User: Which surface of the single-stranded DNA-binding protein of Bacillus phage PZA does this nanobody cover?

Target: MENTNIVKATFDTETLEGQIKIFNAQTGGGQSFKNLPDGTIIEATAIAQYKQVSDTYGDAKEETVTTIFAADGSLYSAISKTVAEAASDLIDLVTRHKLETFKVKVVQGTSSKGNVFFSLQLSL

Starting binder: EVQLVESGGGLVQPGRSLTLSCAASGFTVSDWLMGWYRQAPGKQRELVAAILDDEIYYADSVKGRFTISRDNAKNSIYLQMNSLRPEDTALYYCAAYDTRTVRSYWGQGTQVTVSS

A model of the two together, with the target as the first chain:
């Protein structure tokens, strides 16, 4: 089984279990990071990045989705570039050190123009 | 064009059985991850059962009571639901996932109501 649109994950994406995780992440039930207060700690068991096509007004757009799989079964997703870049680094760190559980801190900031942005940090 | 059409829902008494069907068109069911999801009012949608190739998954809440199957000749999947309980009451969706493109498709759902 080959999956060409998975970018990175902390788990084997070619197993049935891995495919189900991706399927659940993209098919809904998850929450946006935007609903979380700054400083929120998510106890996570996995992170994945995958490409998803959205079609709005007939314009198909390919976006990289980041999903955090929480230990309590909750899913948290975002398409923000800032989140995606932070998540890529977290996936590498988690994978290198073989962490089965880890804490992810949601970081919220405000740009000089007043726009809210989100990022992720690994927390101890 | 991918289409999924569920059928077989209804009102049944606790302890009884139902079989849900999902007829697929626009793709071959044996090529994709196929599954049944359910959503009760006010709750998040949850995966009930899934099949990919020869591997099958069941949620813990339905193991031993529900059976997913695939009929390649009819390009369909089924969910045999035995020993139904009131907590099985939900709108049941057939879902298909093209693992190559990371795209998902959904039917409109079929209602199952388990009540005295």
């Amino acid at each position: 089984m080959e999956n060409t649109n998975i970018v990175k994950a902390t788990f084997d994406t070619e197993t049935l279990e891995g495919q189900i995780k991706i399927f659940n992440a993209q098919t809904g039930g998850g929450q946006s990071f935007k609903n979380l207060p700054d400083g929120t700690i998510i106890e996570a068991t996995a992170i994945a990045q995958y490409k998803q096509v959205s079609d709005t007004y007939g314009d198909a757009k390919e976006e990289t989705v980041t999903t955090i799989f929480a230990a309590d079964g909750s899913l948290y997703s975002a398409i923000s570039k800032t989140v995606a870049e932070a998540a890529s680094d977290l996936i590498d760190l988690v994978t290198r050190h073989k962490l089965e559980t880890f804490k992810v801190k949601v970081v919220q900031g405000t740009s000089s123009k007043g726009n809210v942005f989100f990022s992720l940090q690994l927390s101890l | 064009e991918v289409q999924l059409v569920e059928s077989g829902g209804g009102l049944v008494q606790p302890g009884r059985s139902l079989t849900l069907s999902c007829a697929a068109s626009g793709f071959t069911v044996s090529d994709w991850l196929m599954g049944w999801y359910r959503q009760a009012p006010g709750k998040q949608r949850e995966l009930v059962a899934a099949i990919l190739d020869d591997e099958i998954y069941y949620a813990d809440s339905v193991k031993g009571r529900f059976t997913i199957s695939r009929d390649n000749a009819k390009n369909s999947i089924y969910l045999q639901m035995n020993s139904l309980r009131p907590e099985d009451t939900a709108l049941y969706y057939c879902a298909a996932y093209d693992t190559r493109t990371v795209r998902s498709y959904w039917g409109q759902g079929t209602q199952v109501t388990v009540s005295s």

Advisor: It covers a helical stretch from target L16 to T27, the N-terminal loop, and a patch around target Y50. Numbering is sequential along each chain, not an antibody scheme. All structures and binding outcomes here are computed rather than measured.

User: The first trial combines E55D in CDR2 with R100V in CDR3. Binder E55 touches target L16, and R100's backbone hydrogen-bonds to target T4. Would this variant bind weaker or stronger?

Advisor: Probably neither; predicted binding is roughly equal. D55 still touches L16, V100 only grazes target N5, and binder T101 and V102 take over the bonding to T4. The start remains the template, meaning the best design so far.

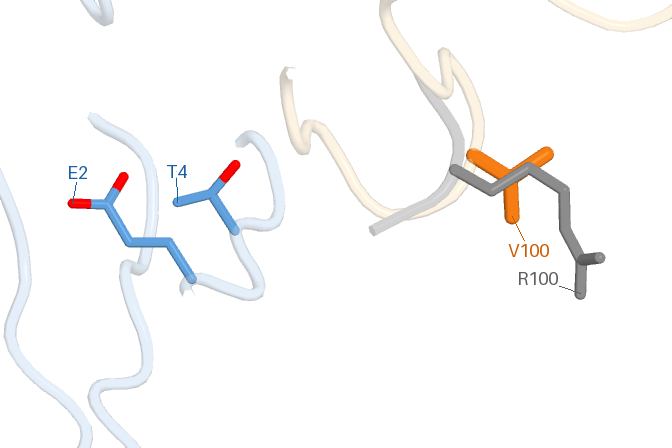
R100V near target E2 and T4, with the old side chain gray, the new one orange and target residues blue. Here and below, any dashes link polar atoms that lie close in one sampled model; the description keeps to bonds found in a majority of the models.

User: R103L changes a CDR3 arginine resting on target V53. Is it a weaker or stronger partner?

Advisor: Weaker, the prediction suggests. No reliable pose emerges, so contacts cannot explain the loss.

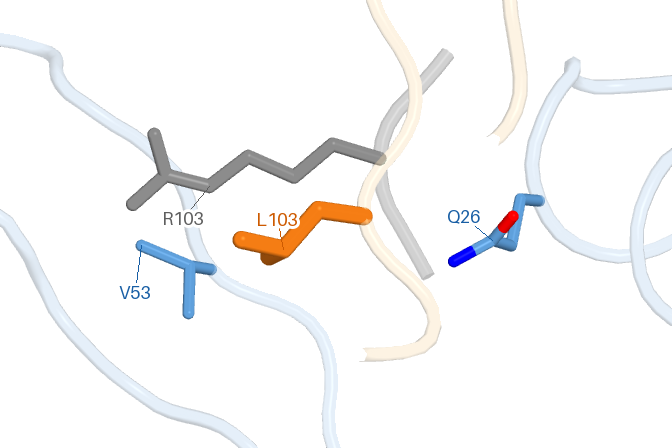
R103L with target Q26 and V53.

User: CDR2's L52 touches target M1 and L16. Evaluate L52F: better binder, worse, or equivalent?

Advisor: Equivalent, as modelled. The ring lies against target Q19 instead, and binder L33 and A50 reach target I20, so gains may simply offset losses.

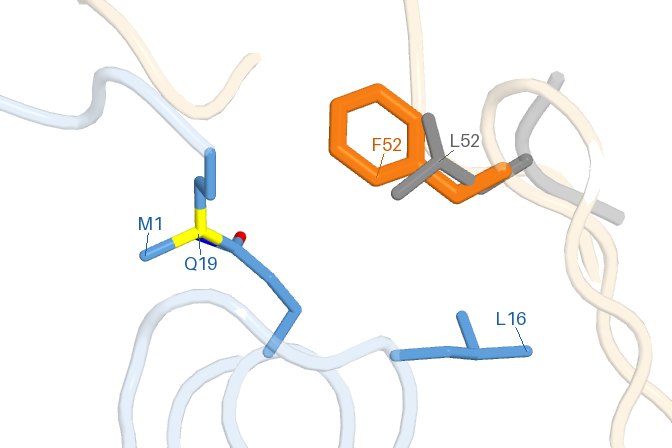
L52F with target M1, L16 and Q19.

User: CDR3's S104 sits against target F23. Does S104H make the binder less sticky?

Advisor: Yes, it is predicted to be less sticky. Histidine may be too bulky beside F23, but its placement is too uncertain to tell.

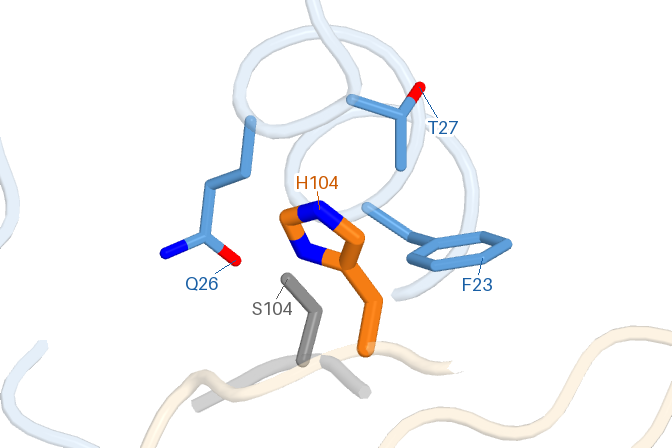
S104H with target F23, Q26 and T27.

User: CDR3's V102 touches target N5 and Y50, and its backbone bonds to target Q26. Would V102T bind weaker or stronger than the template?

Advisor: Probably neither; computed binding is similar. Threonine loses Y50 but adds hydrogen bonds to Q26 and target K51's backbone, which may compensate.

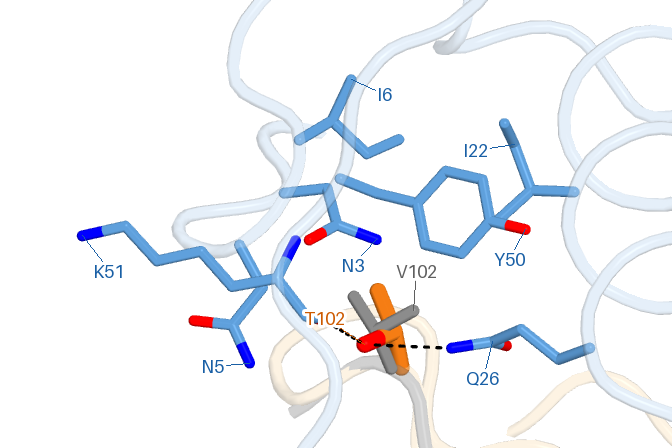
V102T with target N5, Q26, Y50 and K51.

User: Y97G removes a CDR3 ring lying on target F23 and Q26, while V102L lengthens that same valine. Is this a weaker or stronger partner?

Advisor: Stronger, it appears from the prediction, and both mutations enter the template. G97 hardly reaches F23, while L102 keeps valine's contacts and adds packing against target I6, I22 and Q26. Removing the ring may let the loop settle closer, but neither mutation can be credited alone.

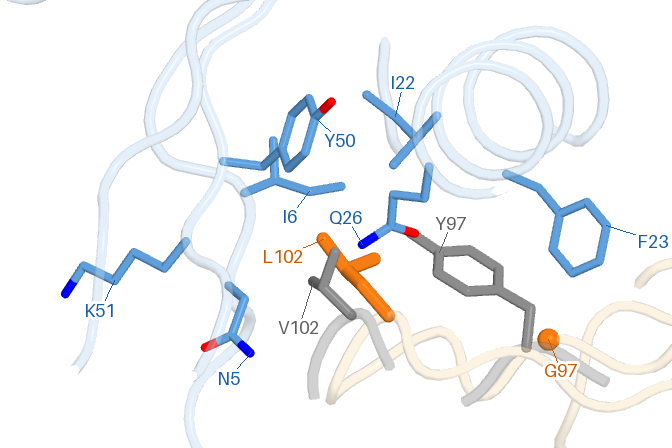
Y97G and V102L with target I6, I22, F23, Q26 and Y50.

User: Binder E55 now touches target L16 and hydrogen-bonds to its backbone. Is E55D alone better, worse, or equivalent?

Advisor: Slightly better in predicted binding, so it joins the template. The shorter acid keeps the packing but loses the hydrogen bond, which leaves the small gain unexplained.

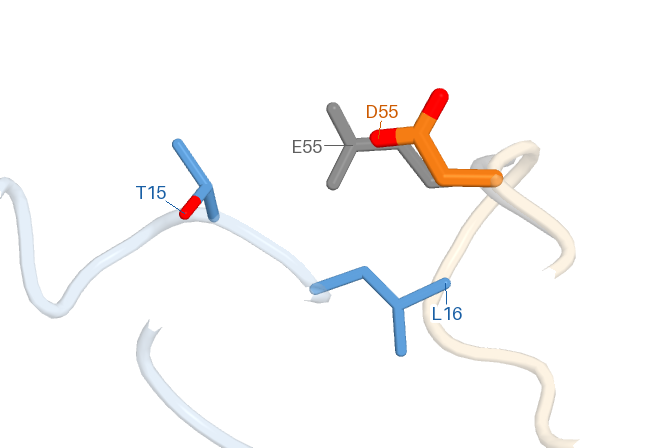
E55D with target T15 and L16.

User: Binder L102 nestles among target N5, I6, I22, Q26 and Y50. Does L102T reduce stickiness?

Advisor: Yes, predicted stickiness falls sharply. Threonine adds a hydrogen bond to Q26 but loses I6 and Y50. Since it was tolerated in the starting design, nonpolar packing here may matter more in the loop carrying G97.

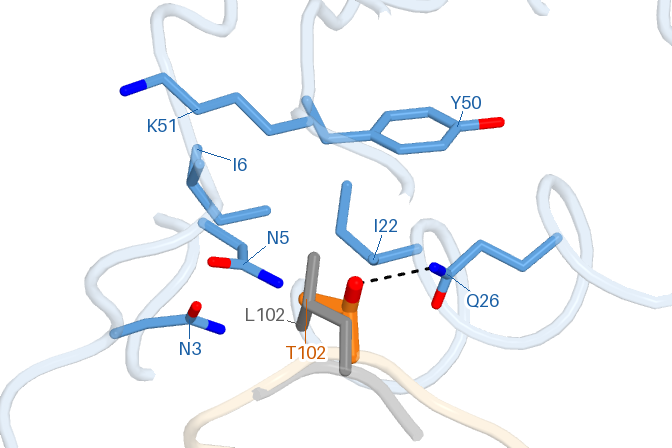
L102T with target I6, I22, Q26 and Y50.

User: Binder R100 now only brushes the target loop from E2 to N5. Would R100E bind weaker or stronger?

Advisor: Weaker, most likely, going by the prediction. Glutamate touches target M1 and bonds through its backbone to N5, but its negative charge may be repelled by target E2.

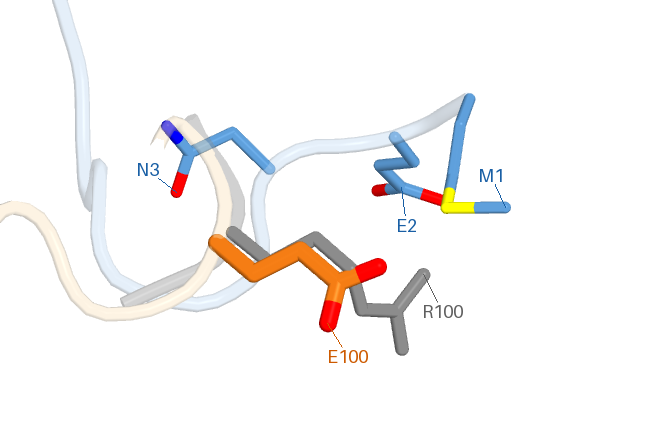
R100E with target M1, E2 and N3.

User: CDR3's T99 leans on target Q19. Does T99P give a weaker or stronger partner?

Advisor: A weaker one, as computed. Proline touches target M1 instead, binder T101 loses its backbone bond to target N5, and binder L102 leaves target I6. The rigid ring may distort the loop.

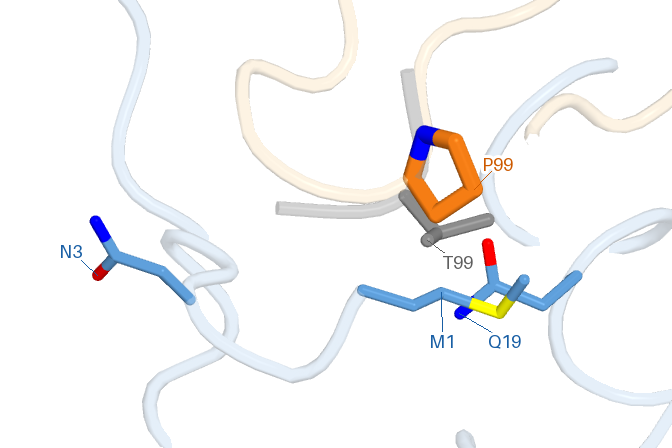
T99P with target M1, N3 and Q19.

User: Evaluate R100L, replacing the arginine that skims the target's N-terminal loop: better, worse, or equivalent?

Advisor: A better binder by prediction, and the new template. Leucine packs against target E2 and T4, and its backbone bonds to T4 and N5. It may help the two loops lie together.

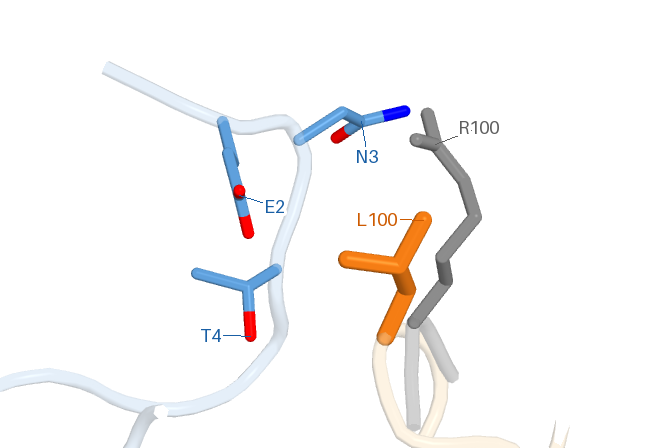
R100L with target E2, N3 and T4.

User: L100Q replaces that leucine on target E2 and T4, and L102E replaces the one among target N5, I6, I22 and Y50. Together, do they make the binder less sticky?

Advisor: Yes, far less sticky in the model. Q100 holds no steady contact, while E102 keeps only I22 and bonds to target Q19. A charge in a largely nonpolar pocket is a plausible cost, though this trial cannot separate the mutations.

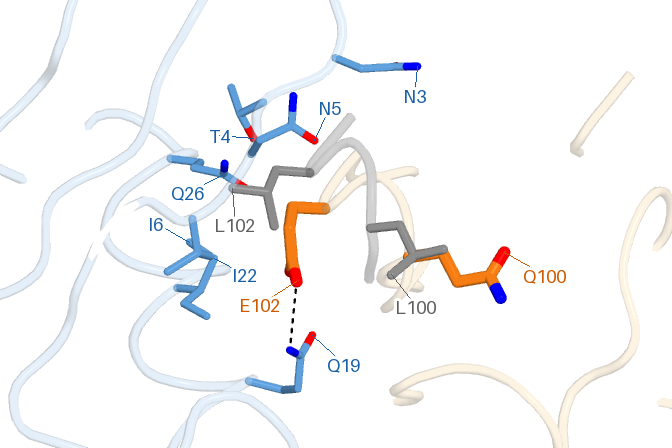
L100Q and L102E with target T4, N5, I6, Q19 and I22.

User: CDR2's I56 scarcely meets target L16. Would I56W bind weaker or stronger than the template?

Advisor: Probably neither; expected binding is about equal. Tryptophan also just grazes L16, suggesting a peripheral position.

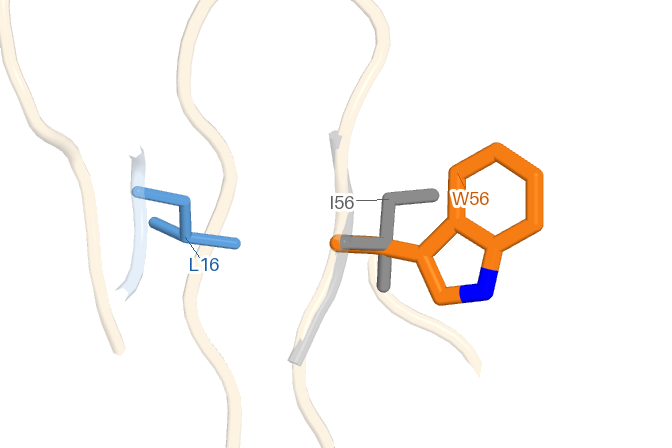
I56W with target L16.

User: L102V restores valine at the position contacting target N5, I6, I22 and Y50. Weaker or stronger partner?

Advisor: Apparently neither, as predicted, so leucine stays. Valine now reaches all of those residues. Either nonpolar side chain seems adequate, hinting that Y97G contributed to the earlier joint gain.

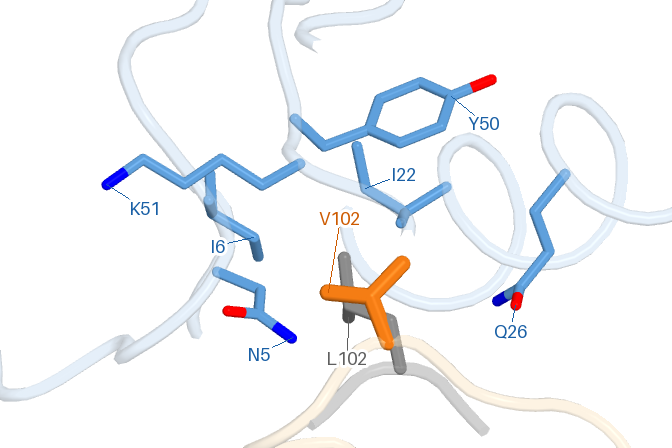
L102V with target N5, I6, I22 and Y50.

User: CDR1's L33 lies against target Q19, I20 and F23. Is L33W better, worse, or equivalent?

Advisor: Far worse in predicted binding. Tryptophan keeps Q19 and F23, but both it and binder A50 lose I20. Its bulk probably disrupts the fit against the helix.

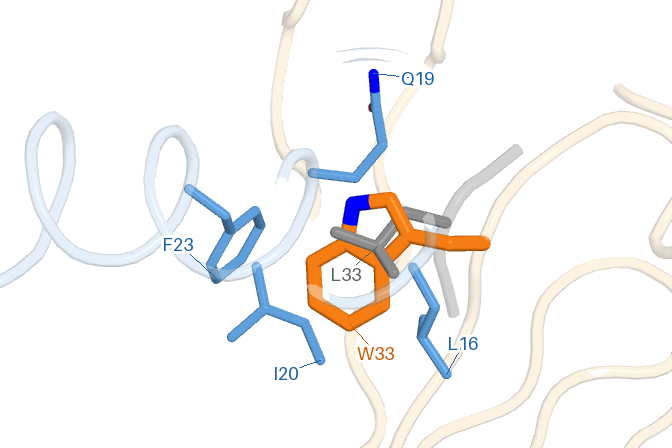
L33W with target L16, Q19, I20 and F23.

User: CDR2's A50 touches target I20. Is the binder less sticky with A50I?

Advisor: Yes, it is expected to be much less sticky. There is no dependable pose to inspect, but a branched side chain may not fit where a methyl group does.

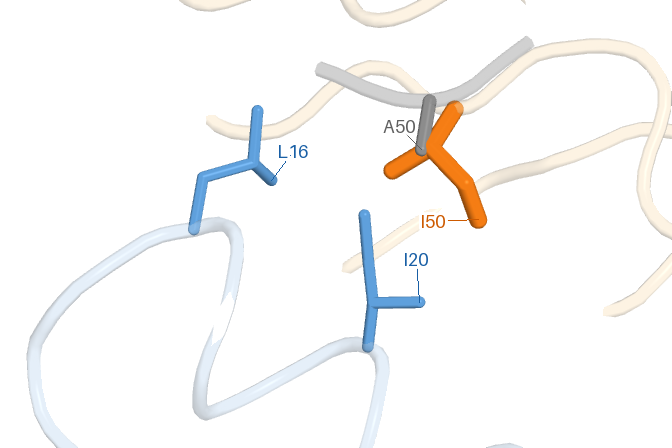
A50I with target L16 and I20.

User: L100K and L102V replace the leucines on target E2 and T4 and in the pocket by target I6 and I22. Would the pair bind weaker or stronger?

Advisor: Probably neither; modelled binding is comparable, and the template stands. K100 touches target N3 and keeps the backbone bonds to T4 and N5, while V102 touches target N5, Q26 and Y50. Those bonds may matter more than having leucine at 100.

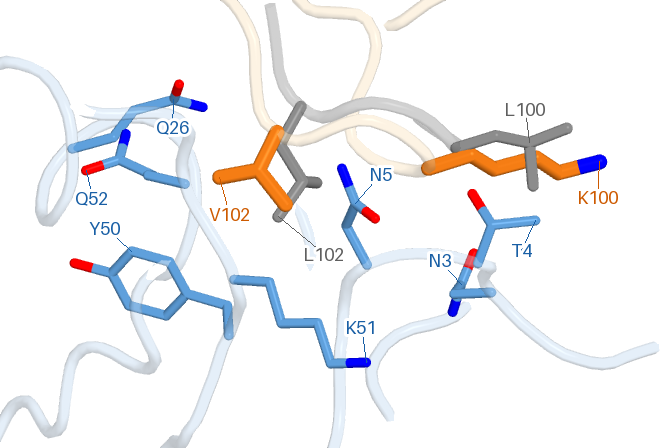
L100K and L102V with target N3, T4, N5, Q26 and Y50.

User: L33S shrinks the leucine on target Q19, I20 and F23. Is that a weaker or stronger partner?

Advisor: Weaker, the computation suggests. Serine retains only F23, the binder shifts, and its L47 and A50 come off I20. Leucine's nonpolar surface probably helps seat the helix.

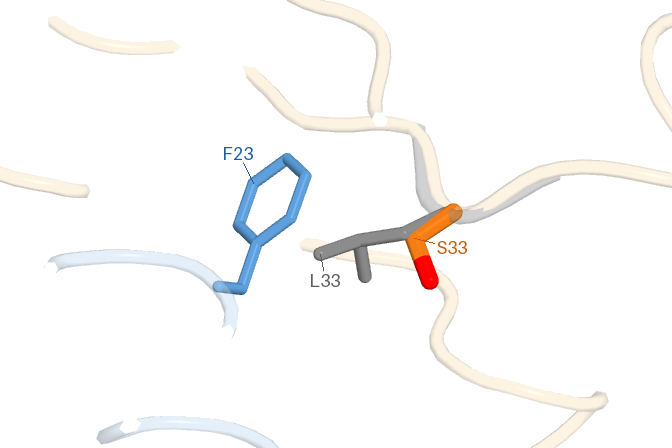
L33S with target F23, the old binder laid onto the new pose.

User: Which design is best overall?

Advisor: It carries E55D, Y97G, R100L and V102L: EVQLVESGGGLVQPGRSLTLSCAASGFTVSDWLMGWYRQAPGKQRELVAAILDDDIYYADSVKGRFTISRDNAKNSIYLQMNSLRPEDTALYYCAAGDTLTLRSYWGQGTQVTVSS

It is predicted to bind far better than the start, with moderate confidence in the modelled interface.

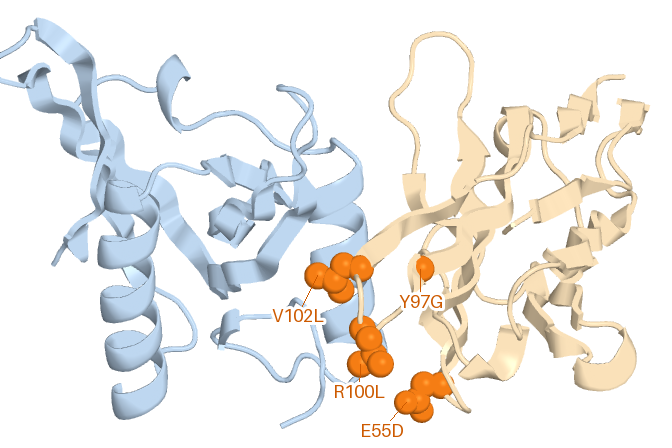
The final complex, target pale blue and binder pale orange, with side chains that differ from the start as orange spheres.

User: What does this target want from a binder?

Advisor: The predictions favor a snug, mostly nonpolar face against target L16, I20 and F23. Binder L33 and A50 appear sensitive to size, suiting a medium aliphatic side chain and a very small one respectively. Binder Y37, L47, L52, Y57 and W106 complete that face, with aspartate slightly preferred at 55.

In CDR3, they favor leucine or valine at 102, alongside glycine at 97, to fill the pocket lined by target I6, I22 and Y50. At 100 they favor leucine, or possibly lysine, with backbone bonds to target T4 and N5.

They disfavor tryptophan or serine at 33, extra bulk at 50 or 104, proline at 99, glutamate at 100, leucine in place of R103 and, in the final loop, polar or charged side chains at 102.